A lone tryptophan lies among the strands that form the binding site on this target, a single-stranded DNA-binding protein from Bacillota. A 67-residue minibinder was edited against this site. All structures and binding outcomes were computed predictions, not measurements.

Target sequence: MNNVCMSGRLAVVPEIKITKSGKEVVNATIAINRNRKDANGARIADFFDFTVWGQTAEYLAKFADKGARIEISGALRQQKYTNVAGQIVYSVYIEVGSLEIIDYKENKENKAESKPASSDGPNYLTGAPVDIPDDGMPF

Starting binder: HPERELSREEFAEAMERMRNEHMDRVIGKVDDEEIIRIWSRFFHIFQEMLQSGNYSLEVLERAAKQI

Structure prediction before any mutation:
């Protein structure tokens, strides 16, 4: 059995790309906060690369901004390449089988009112998690 | 200021931009496995640069050529 399930936040702007074979793909990253406040008193996130194909890729790119809460399930896949030094480098990514968006983009026709999203999401290059509301549930 | 070292945040922003530009150039030109491999290469290069502490634009440009 090779299956992982996780909930987190989208760490990149999801952009659909087309491969040479004509397949639609989104390459993205999920940020998952570690909830231990005793670790350093700071919010620490883990970041995992994932890949979605076809209609799931269209769904993600159409309906989610950077920082959106998402749920994914899929399989861990290994990839390798040979670097310029001739060494084999291994990487792991999630091949997503199922994805659910929790925080959908708001209606684009009213975007000015519902404003701002994408620049405030997590950033896996700096390790910055998205800020979670301190005052609890908005509803 | 291309000859100056970048802050960690400036480096991250430049890295994201370089990745996105590279991915746009390869649309329709690389197969299914290669597009995932290119995405993963940026992560490995970023980790090496973070460990080295060298946040220069020259290092970013050299890394882009490896992809």
């Amino acid at each position: 059995m090779n299956n992982v399930c996780m909930s987190g936040r989208l760490a990149v702007v999801p952009e659909i790309k087309i491969t040479k074979s004509g397949k639609e793909v989104v390459n993205a990253t999920i940020a998952i906060n570690r909830n231990r406040k005793d670790a350093n008193g700071a919010r620490i996130a883990d970041f995992f690369d994932f890949t979605v194909w076809g209609q799931t890729a269209e769904y993600l790119a159409k309906f989610a901004d950077k920082g959106a809460r998402i749920e994914i399930s899929g399989a861990l896949r290994q990839q390798k390449y040979t670097n310029v030094a001739g060494q084999i480098v291994y990487s792991v990514y999630i091949e997503v089988g199922s994805l659910e968006i929790i925080d959908y983009k708001e209606n684009k026709e009213n975007k000015a009112e519902s404003k701002p999203a994408s620049s405030d999401g997590p950033n896996y290059l700096t390790g910055a998690p998205v800020d979670i509301p301190d005052d609890g549930m908005p509803f | 200021h291309p000859e100056r070292e970048l802050s960690r945040e400036e480096f991250a922003e430049a890295m994201e931009r370089m990745r996105n530009e590279h991915m746009d150039r390869v649309i329709g030109k690389v197969d299914d496995e290669e597009i995932i491999r290119i995405w993963s290469r940026f992560f490995h290069i970023f980790q090496e640069m973070l460990q080295s502490g060298n946040y220069s634009l020259e290092v970013l440009e050299r890394a882009a050529k490896q992809i």

Initially, the binder's helix 2 lay across the strands, with Asp32 and Ile36 against target Trp53, while helix 1 reached target Lys17, Lys66, Tyr124 and Leu125. Edited residues always belong to the binder, and their contact partners to the target.

## Variant 1

In silico, the affinity of A12V+G28R+R41Q improved over the starting design. Val12 in helix 1 gave up alanine's contact with target Leu125. Loop residue Arg28 lost glycine's backbone hydrogen bond to target Ile18, and Gln41 in helix 2 rested on target Tyr81 as arginine had. Elsewhere, binder Asp31 gained a salt bridge to Lys20. The edited residues' contacts did not explain the gain, but all three edits were carried forward.

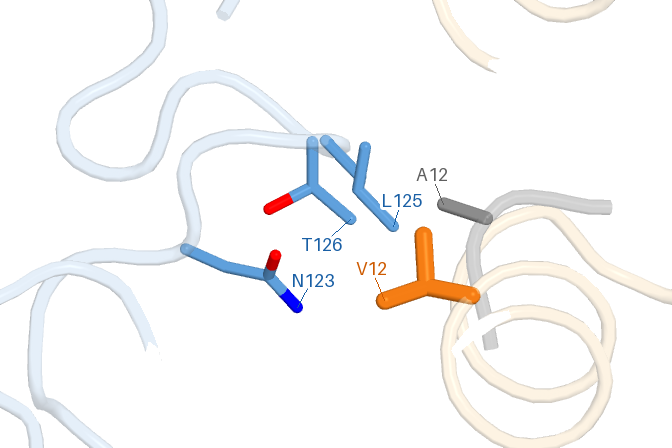
A12V near target Asn123, Leu125 and Thr126, with the old side chain gray, the new one orange and target residues blue. Each close-up shows one of several predicted models, with close polar atoms joined by dashes; some don't hold up in repeat predictions, and the text doesn't count them.

## Variant 2

Following D32G+R37H, the binder was predicted to bind far less tightly than the best design so far. Asp32 had paired with target Lys23 and leaned on Trp53, while Arg37 had contacted Gln79 and Tyr81. The variant could not be placed reliably. Glycine removed a charge and may also have loosened helix 2.

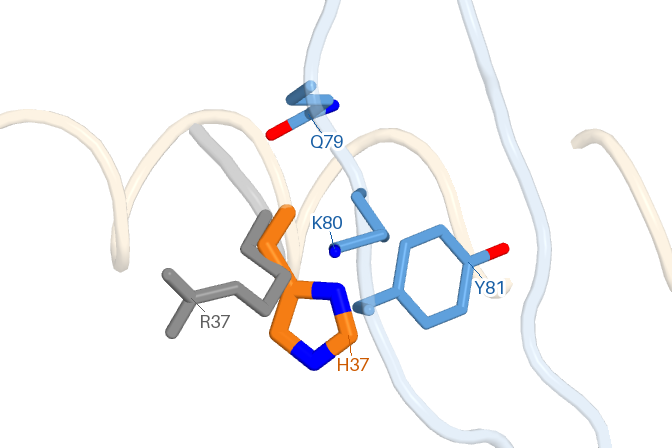
R37H beside target Gln79, Lys80 and Tyr81.

## Variant 3

E16Q+W39N amounted to a predicted upgrade to binding. Gln16 in helix 1 traded a salt bridge with target Lys66 for contact with target Val12 and a hydrogen bond to the Asn27 backbone. Asn39 in helix 2 hydrogen-bonded to Asn27, where tryptophan had covered Asn27, Ala28 and Asp49. The binder shifted, bringing its Val12 onto target Phe47 and its Glu13 to Lys66. Neutral amides may suit this polar patch, and both edits were kept.

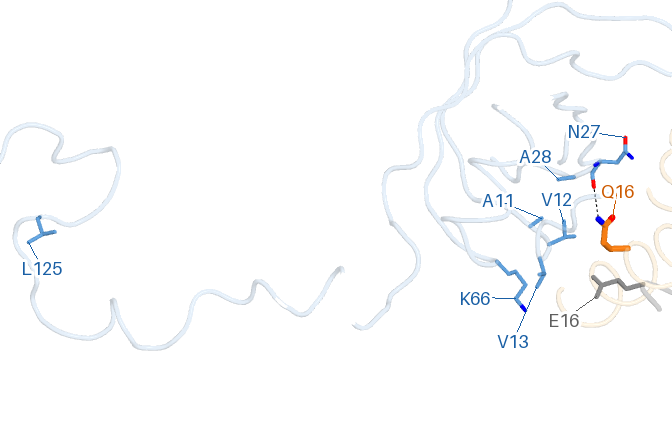
E16Q with target Val12, Asn27 and Lys66.

## Variant 4

The computed affinity of M23Q+S40L+H44L declined sharply relative to the best design so far. Gln23 only grazed target Lys17, where methionine had packed, and Leu44 kept Tyr81 but lost Val89. Leu40 reached beyond serine's partner Gln79 to Asp49 and Tyr93, possibly crowding a largely polar surface.

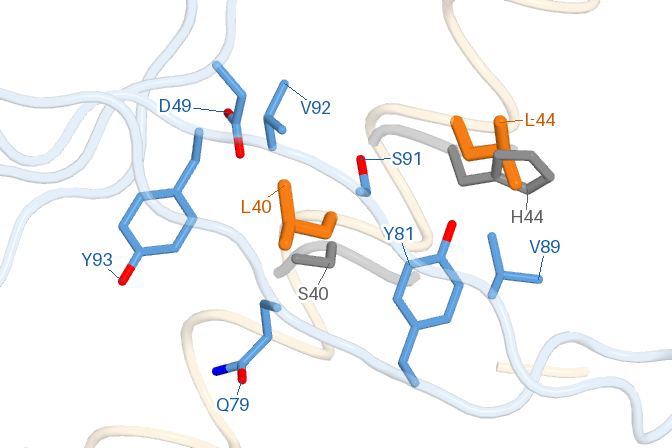
S40L+H44L among target Asp49, Gln79, Tyr81, Val89 and Tyr93.

## Variant 5

After R19H+Q41N, the binder was expected to bind less tightly. His19 in helix 1 lay against target Asn27, losing arginine's salt bridge to Asp49. Asn41 stayed on target Tyr81 and added a hydrogen bond, which apparently did not compensate.

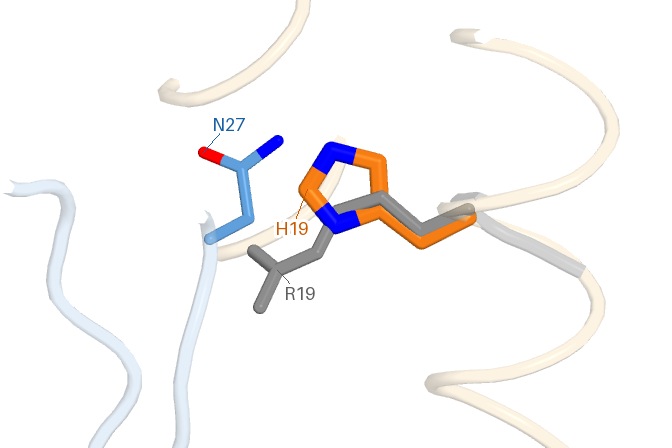
R19H near target Asn27, with the old binder laid onto the new pose.

## Variant 6

D24N+E33D+F43Y was a large downgrade to modelled binding. Asn24 lost the salt bridge to target Lys17, while position 33 remained marginal to Gln79. Phe43 in helix 2 had contacted target Phe47, Phe48 and Asp49; tyrosine let go of Phe47. Either loss could have mattered.

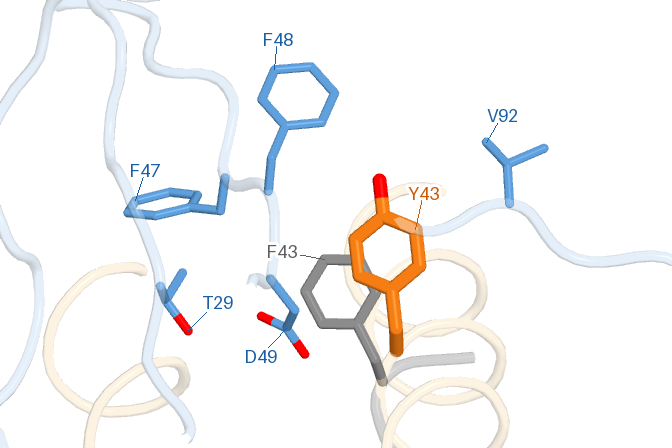
F43Y with target Phe47, Phe48 and Asp49.

## Variant 7

In silico, affinity fell steeply with I27A+E33D+N39K. Loop residue Ile27 had covered target Lys17 and Thr19, Glu33 had brushed Gln79, and Asn39 had hydrogen-bonded to Asn27. No dependable complex emerged, so lost loop packing and a poorly accommodated lysine remained only possible explanations.

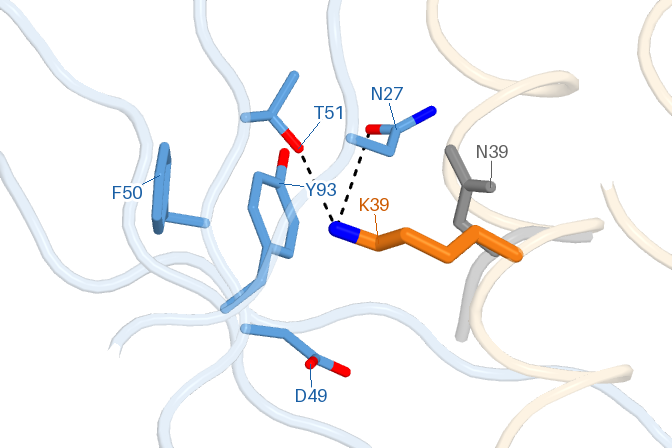
N39K near target Asn27, Asp49 and Thr51.

## Variant 8

Following I36L+F43N+F46W, much weaker binding was predicted. Leu36 met target Trp53 instead of Thr51, Gln79 and Tyr93. Asn43 hydrogen-bonded to the backbone of target Val92, but both it and Trp46 lost Phe47, suggesting that nonpolar packing along helix 2 had suffered.

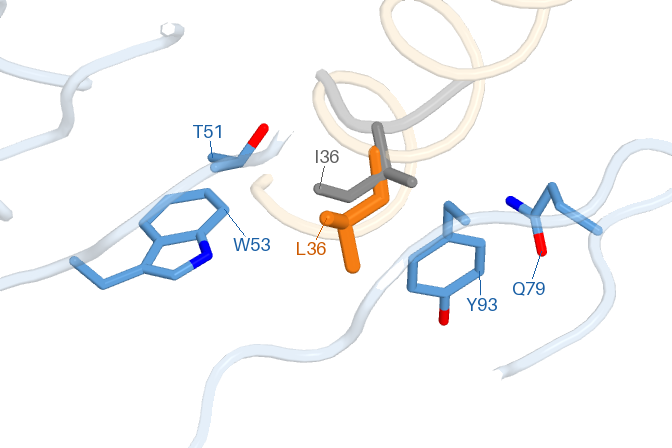
I36L among target Thr51, Trp53, Gln79 and Tyr93.

## Variant 9

I36W+Q41Y represented a major predicted downgrade. Trp36 retained target Thr51 and Tyr93 but exchanged Gln79 for Trp53, while Tyr41 stayed against Tyr81. The bulky indole may have fitted poorly where isoleucine had sat.

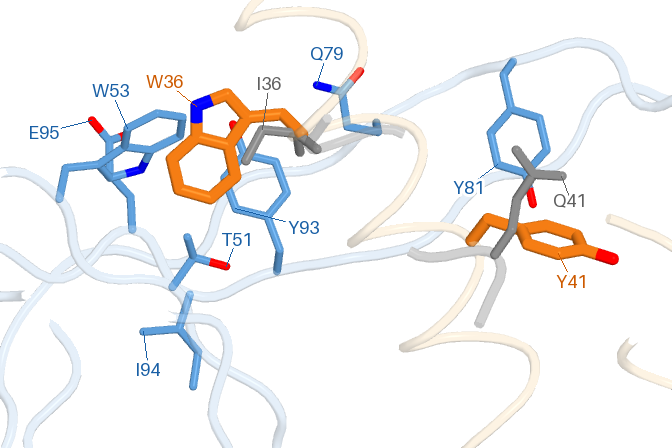
I36W+Q41Y with target Thr51, Trp53, Tyr81 and Tyr93.

## Variant 10

The modelled affinity of V12I+I36F+F43H dropped far below that of the best design so far. Binder Ile12 kept target Phe47 but lost Ala11, and Phe36 lost Thr51. His43 left target Phe47 and Phe48 and hydrogen-bonded to the Val92 backbone. As with Asn43, a polar bond seemed a poor substitute for aromatic packing.

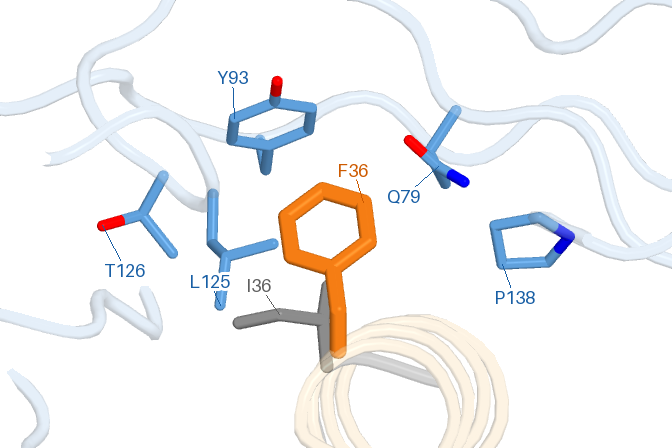
I36F near target Gln79 and Tyr93, with the old binder laid onto the new pose.

## Variant 11

With R37Q+F43L, the binder was expected to hold the target much less tightly. Gln37 preserved arginine's packing against target Gln79 and Tyr81. Leu43 kept target Phe48 and Asp49 but missed Phe47, suggesting that hydrophobicity alone was insufficient there.

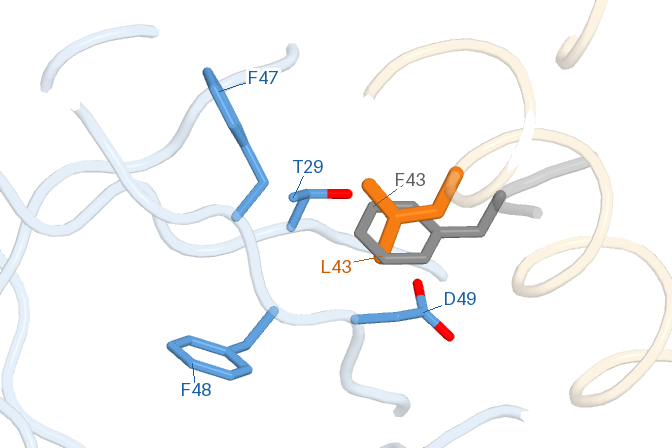
F43L beside target Thr29, Phe47, Phe48 and Asp49.

## Variant 12

V30I+S40N counted as a severe setback to computed binding. Loop position 30 still only skimmed target Lys20. Asn40 hydrogen-bonded to Gln79, which serine had simply rested against, and reached Tyr93. Binder Ile36 meanwhile lost Thr51 and Gln79, so the larger side chain may have displaced its helical neighbour.

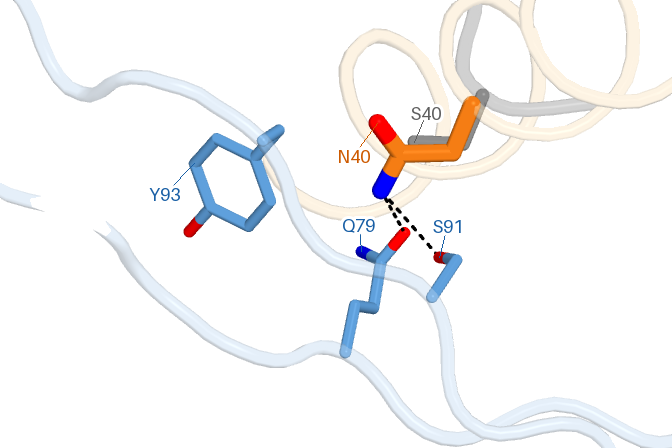
S40N with target Gln79, Ser91 and Tyr93.

## Variant 13

In silico, D32G+Q41R+F46Y lost a great deal of affinity. Asp32 had engaged target Lys23 and Trp53, Gln41 had met Tyr81, and Phe46 had touched Phe47. As in the earlier variant containing Gly32, the binder's placement was uncertain, which cast suspicion on that edit without isolating it.

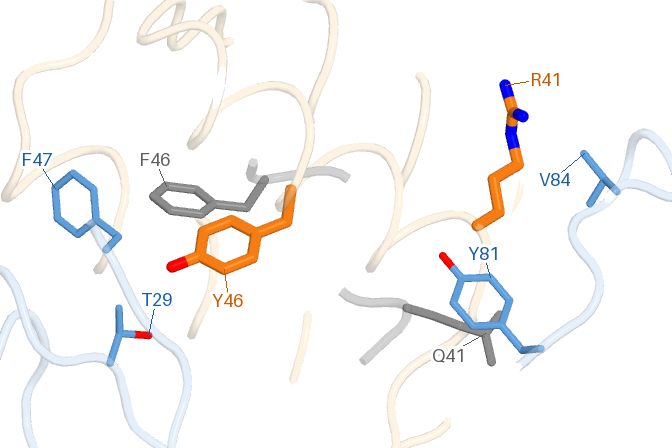
Q41R+F46Y near target Tyr81 and Phe47, with the variant laid onto the earlier design's pose.

## Variant 14

Following R19N alone, far looser binding was predicted. Arginine's salt bridge to target Asp49 disappeared, and asparagine found no lasting partner. Binder Val12 also lost Ala11 and Phe47. Together with His19, this suggested that the position needed a long, positively charged side chain.

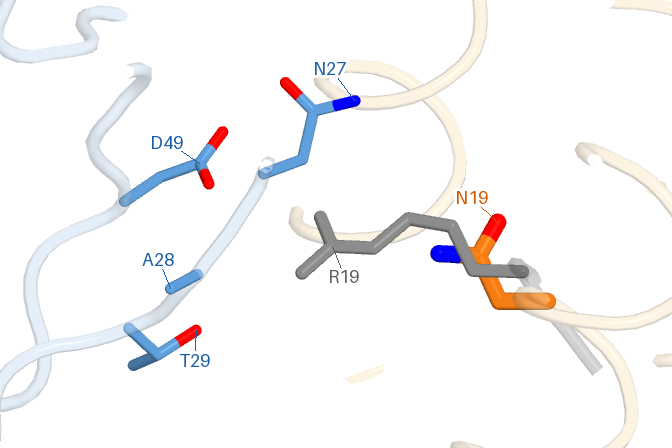
R19N with target Asn27, Thr29 and Asp49.

## Variant 15

E9S+F43I was a large predicted downgrade. Glu9 in helix 1 had lacked a stable partner, and serine scarcely reached target Lys66. Ile43 kept target Asp49 but exchanged Phe47 and Phe48 for Ser91 and Tyr93, again pointing to the value of phenylalanine's contact with Phe47.

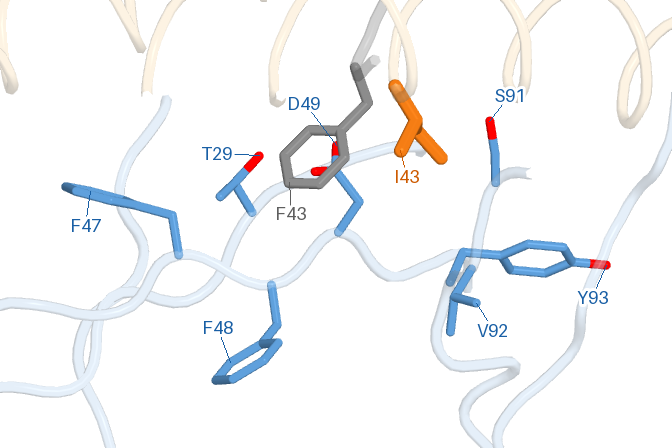
F43I among target Phe47, Asp49, Ser91 and Tyr93.

## Variant 16

The computed affinity of E9Y improved over the best design so far. Where glutamate had made no persistent contact, Tyr9 settled against target Phe47, Met137 and Phe139. Its ring probably helped bury this hydrophobic patch, outweighing the contacts that binder Val12 lost with Ala11 and Met23 with Lys17. The edit was carried forward.

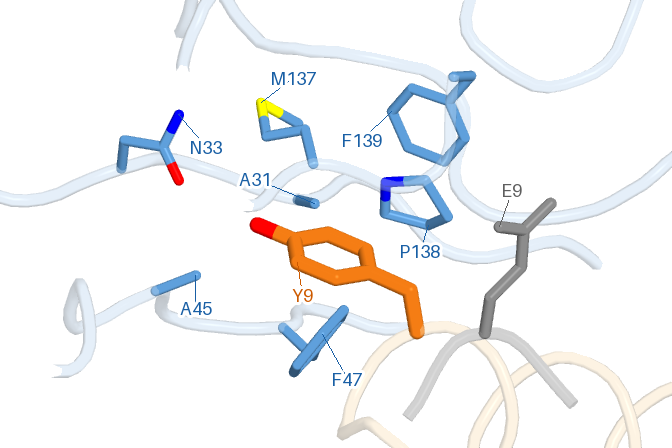
E9Y with target Phe47, Met137 and Phe139.

## Variant 17

After E13D+N20S+S40G, the binder was predicted to bind about as tightly as the best design so far. Asp13 preserved the salt bridge to target Lys66. Ser20 kept a hydrogen bond to Glu15 and replaced packing against Lys17 with hydrogen bonding, while Gly40 largely withdrew from Gln79. Small gains and losses may have cancelled, and the edits were not retained.

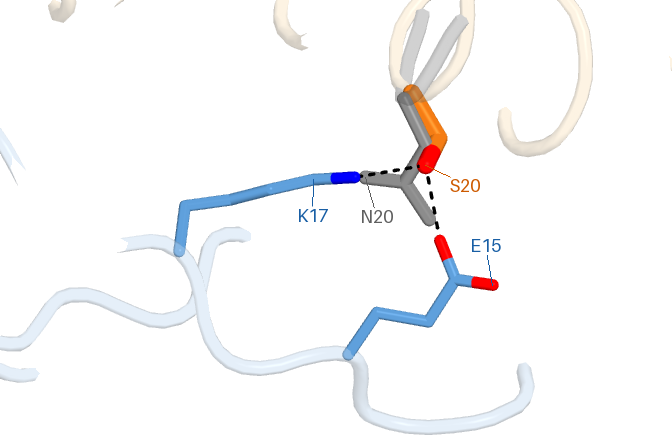
N20S beside target Glu15 and Lys17.

## Variant 18

E13L+V30A+R37P amounted to a steep downgrade in modelled binding. Glu13 had paired with target Lys66, Val30 had hardly met Lys20, and Arg37 had lain against Gln79 and Tyr81. No trustworthy arrangement was obtained. Leucine cannot form a salt bridge, and proline may have distorted helix 2.

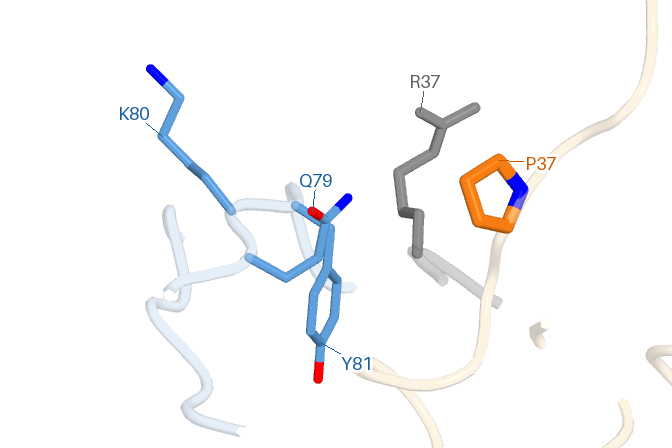
R37P near target Gln79 and Tyr81, with the variant laid onto the earlier design's pose.

## Overall design and target preferences

Variant 16 was the best overall. It carried E9Y+A12V+E16Q+G28R+W39N+R41Q and was predicted to bind far better than the starting design, with a confidently modelled interface.

Final binder: HPERELSRYEFVEAMQRMRNEHMDRVIRKVDDEEIIRINSQFFHIFQEMLQSGNYSLEVLERAAKQI

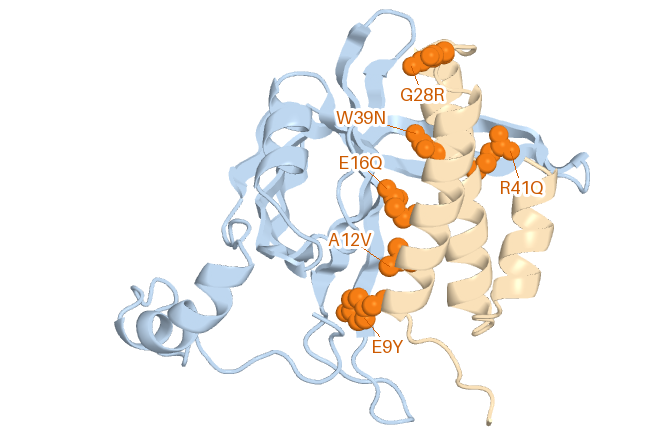
The final complex, with the target pale blue, the binder pale orange and side chains that differ from the start as orange spheres.

The predictions favored a nonpolar cluster around target Phe47, built from binder Tyr9, Val12, Phe43, Phe46 and Leu50. Single edits supported an aromatic ring at position 9 and arginine at 19, opposite target Asp49.

Evidence from combined edits was less direct. It favored Phe43 for reaching target Phe47, Ile36 for spanning Thr51, Gln79 and Tyr93, neutral amides at binder positions 16 and 39 beside Asn27, and a small residue at 40. Acidic binder residues at 13, 24 and 32 complemented target Lys66, Lys17 and Lys23, respectively.

On the binder, the predictions argued against shortening Arg19 and, less directly, against replacing Phe43 or Ile36 even with similar residues, enlarging Ser40, or placing glycine at 32 or proline at 37.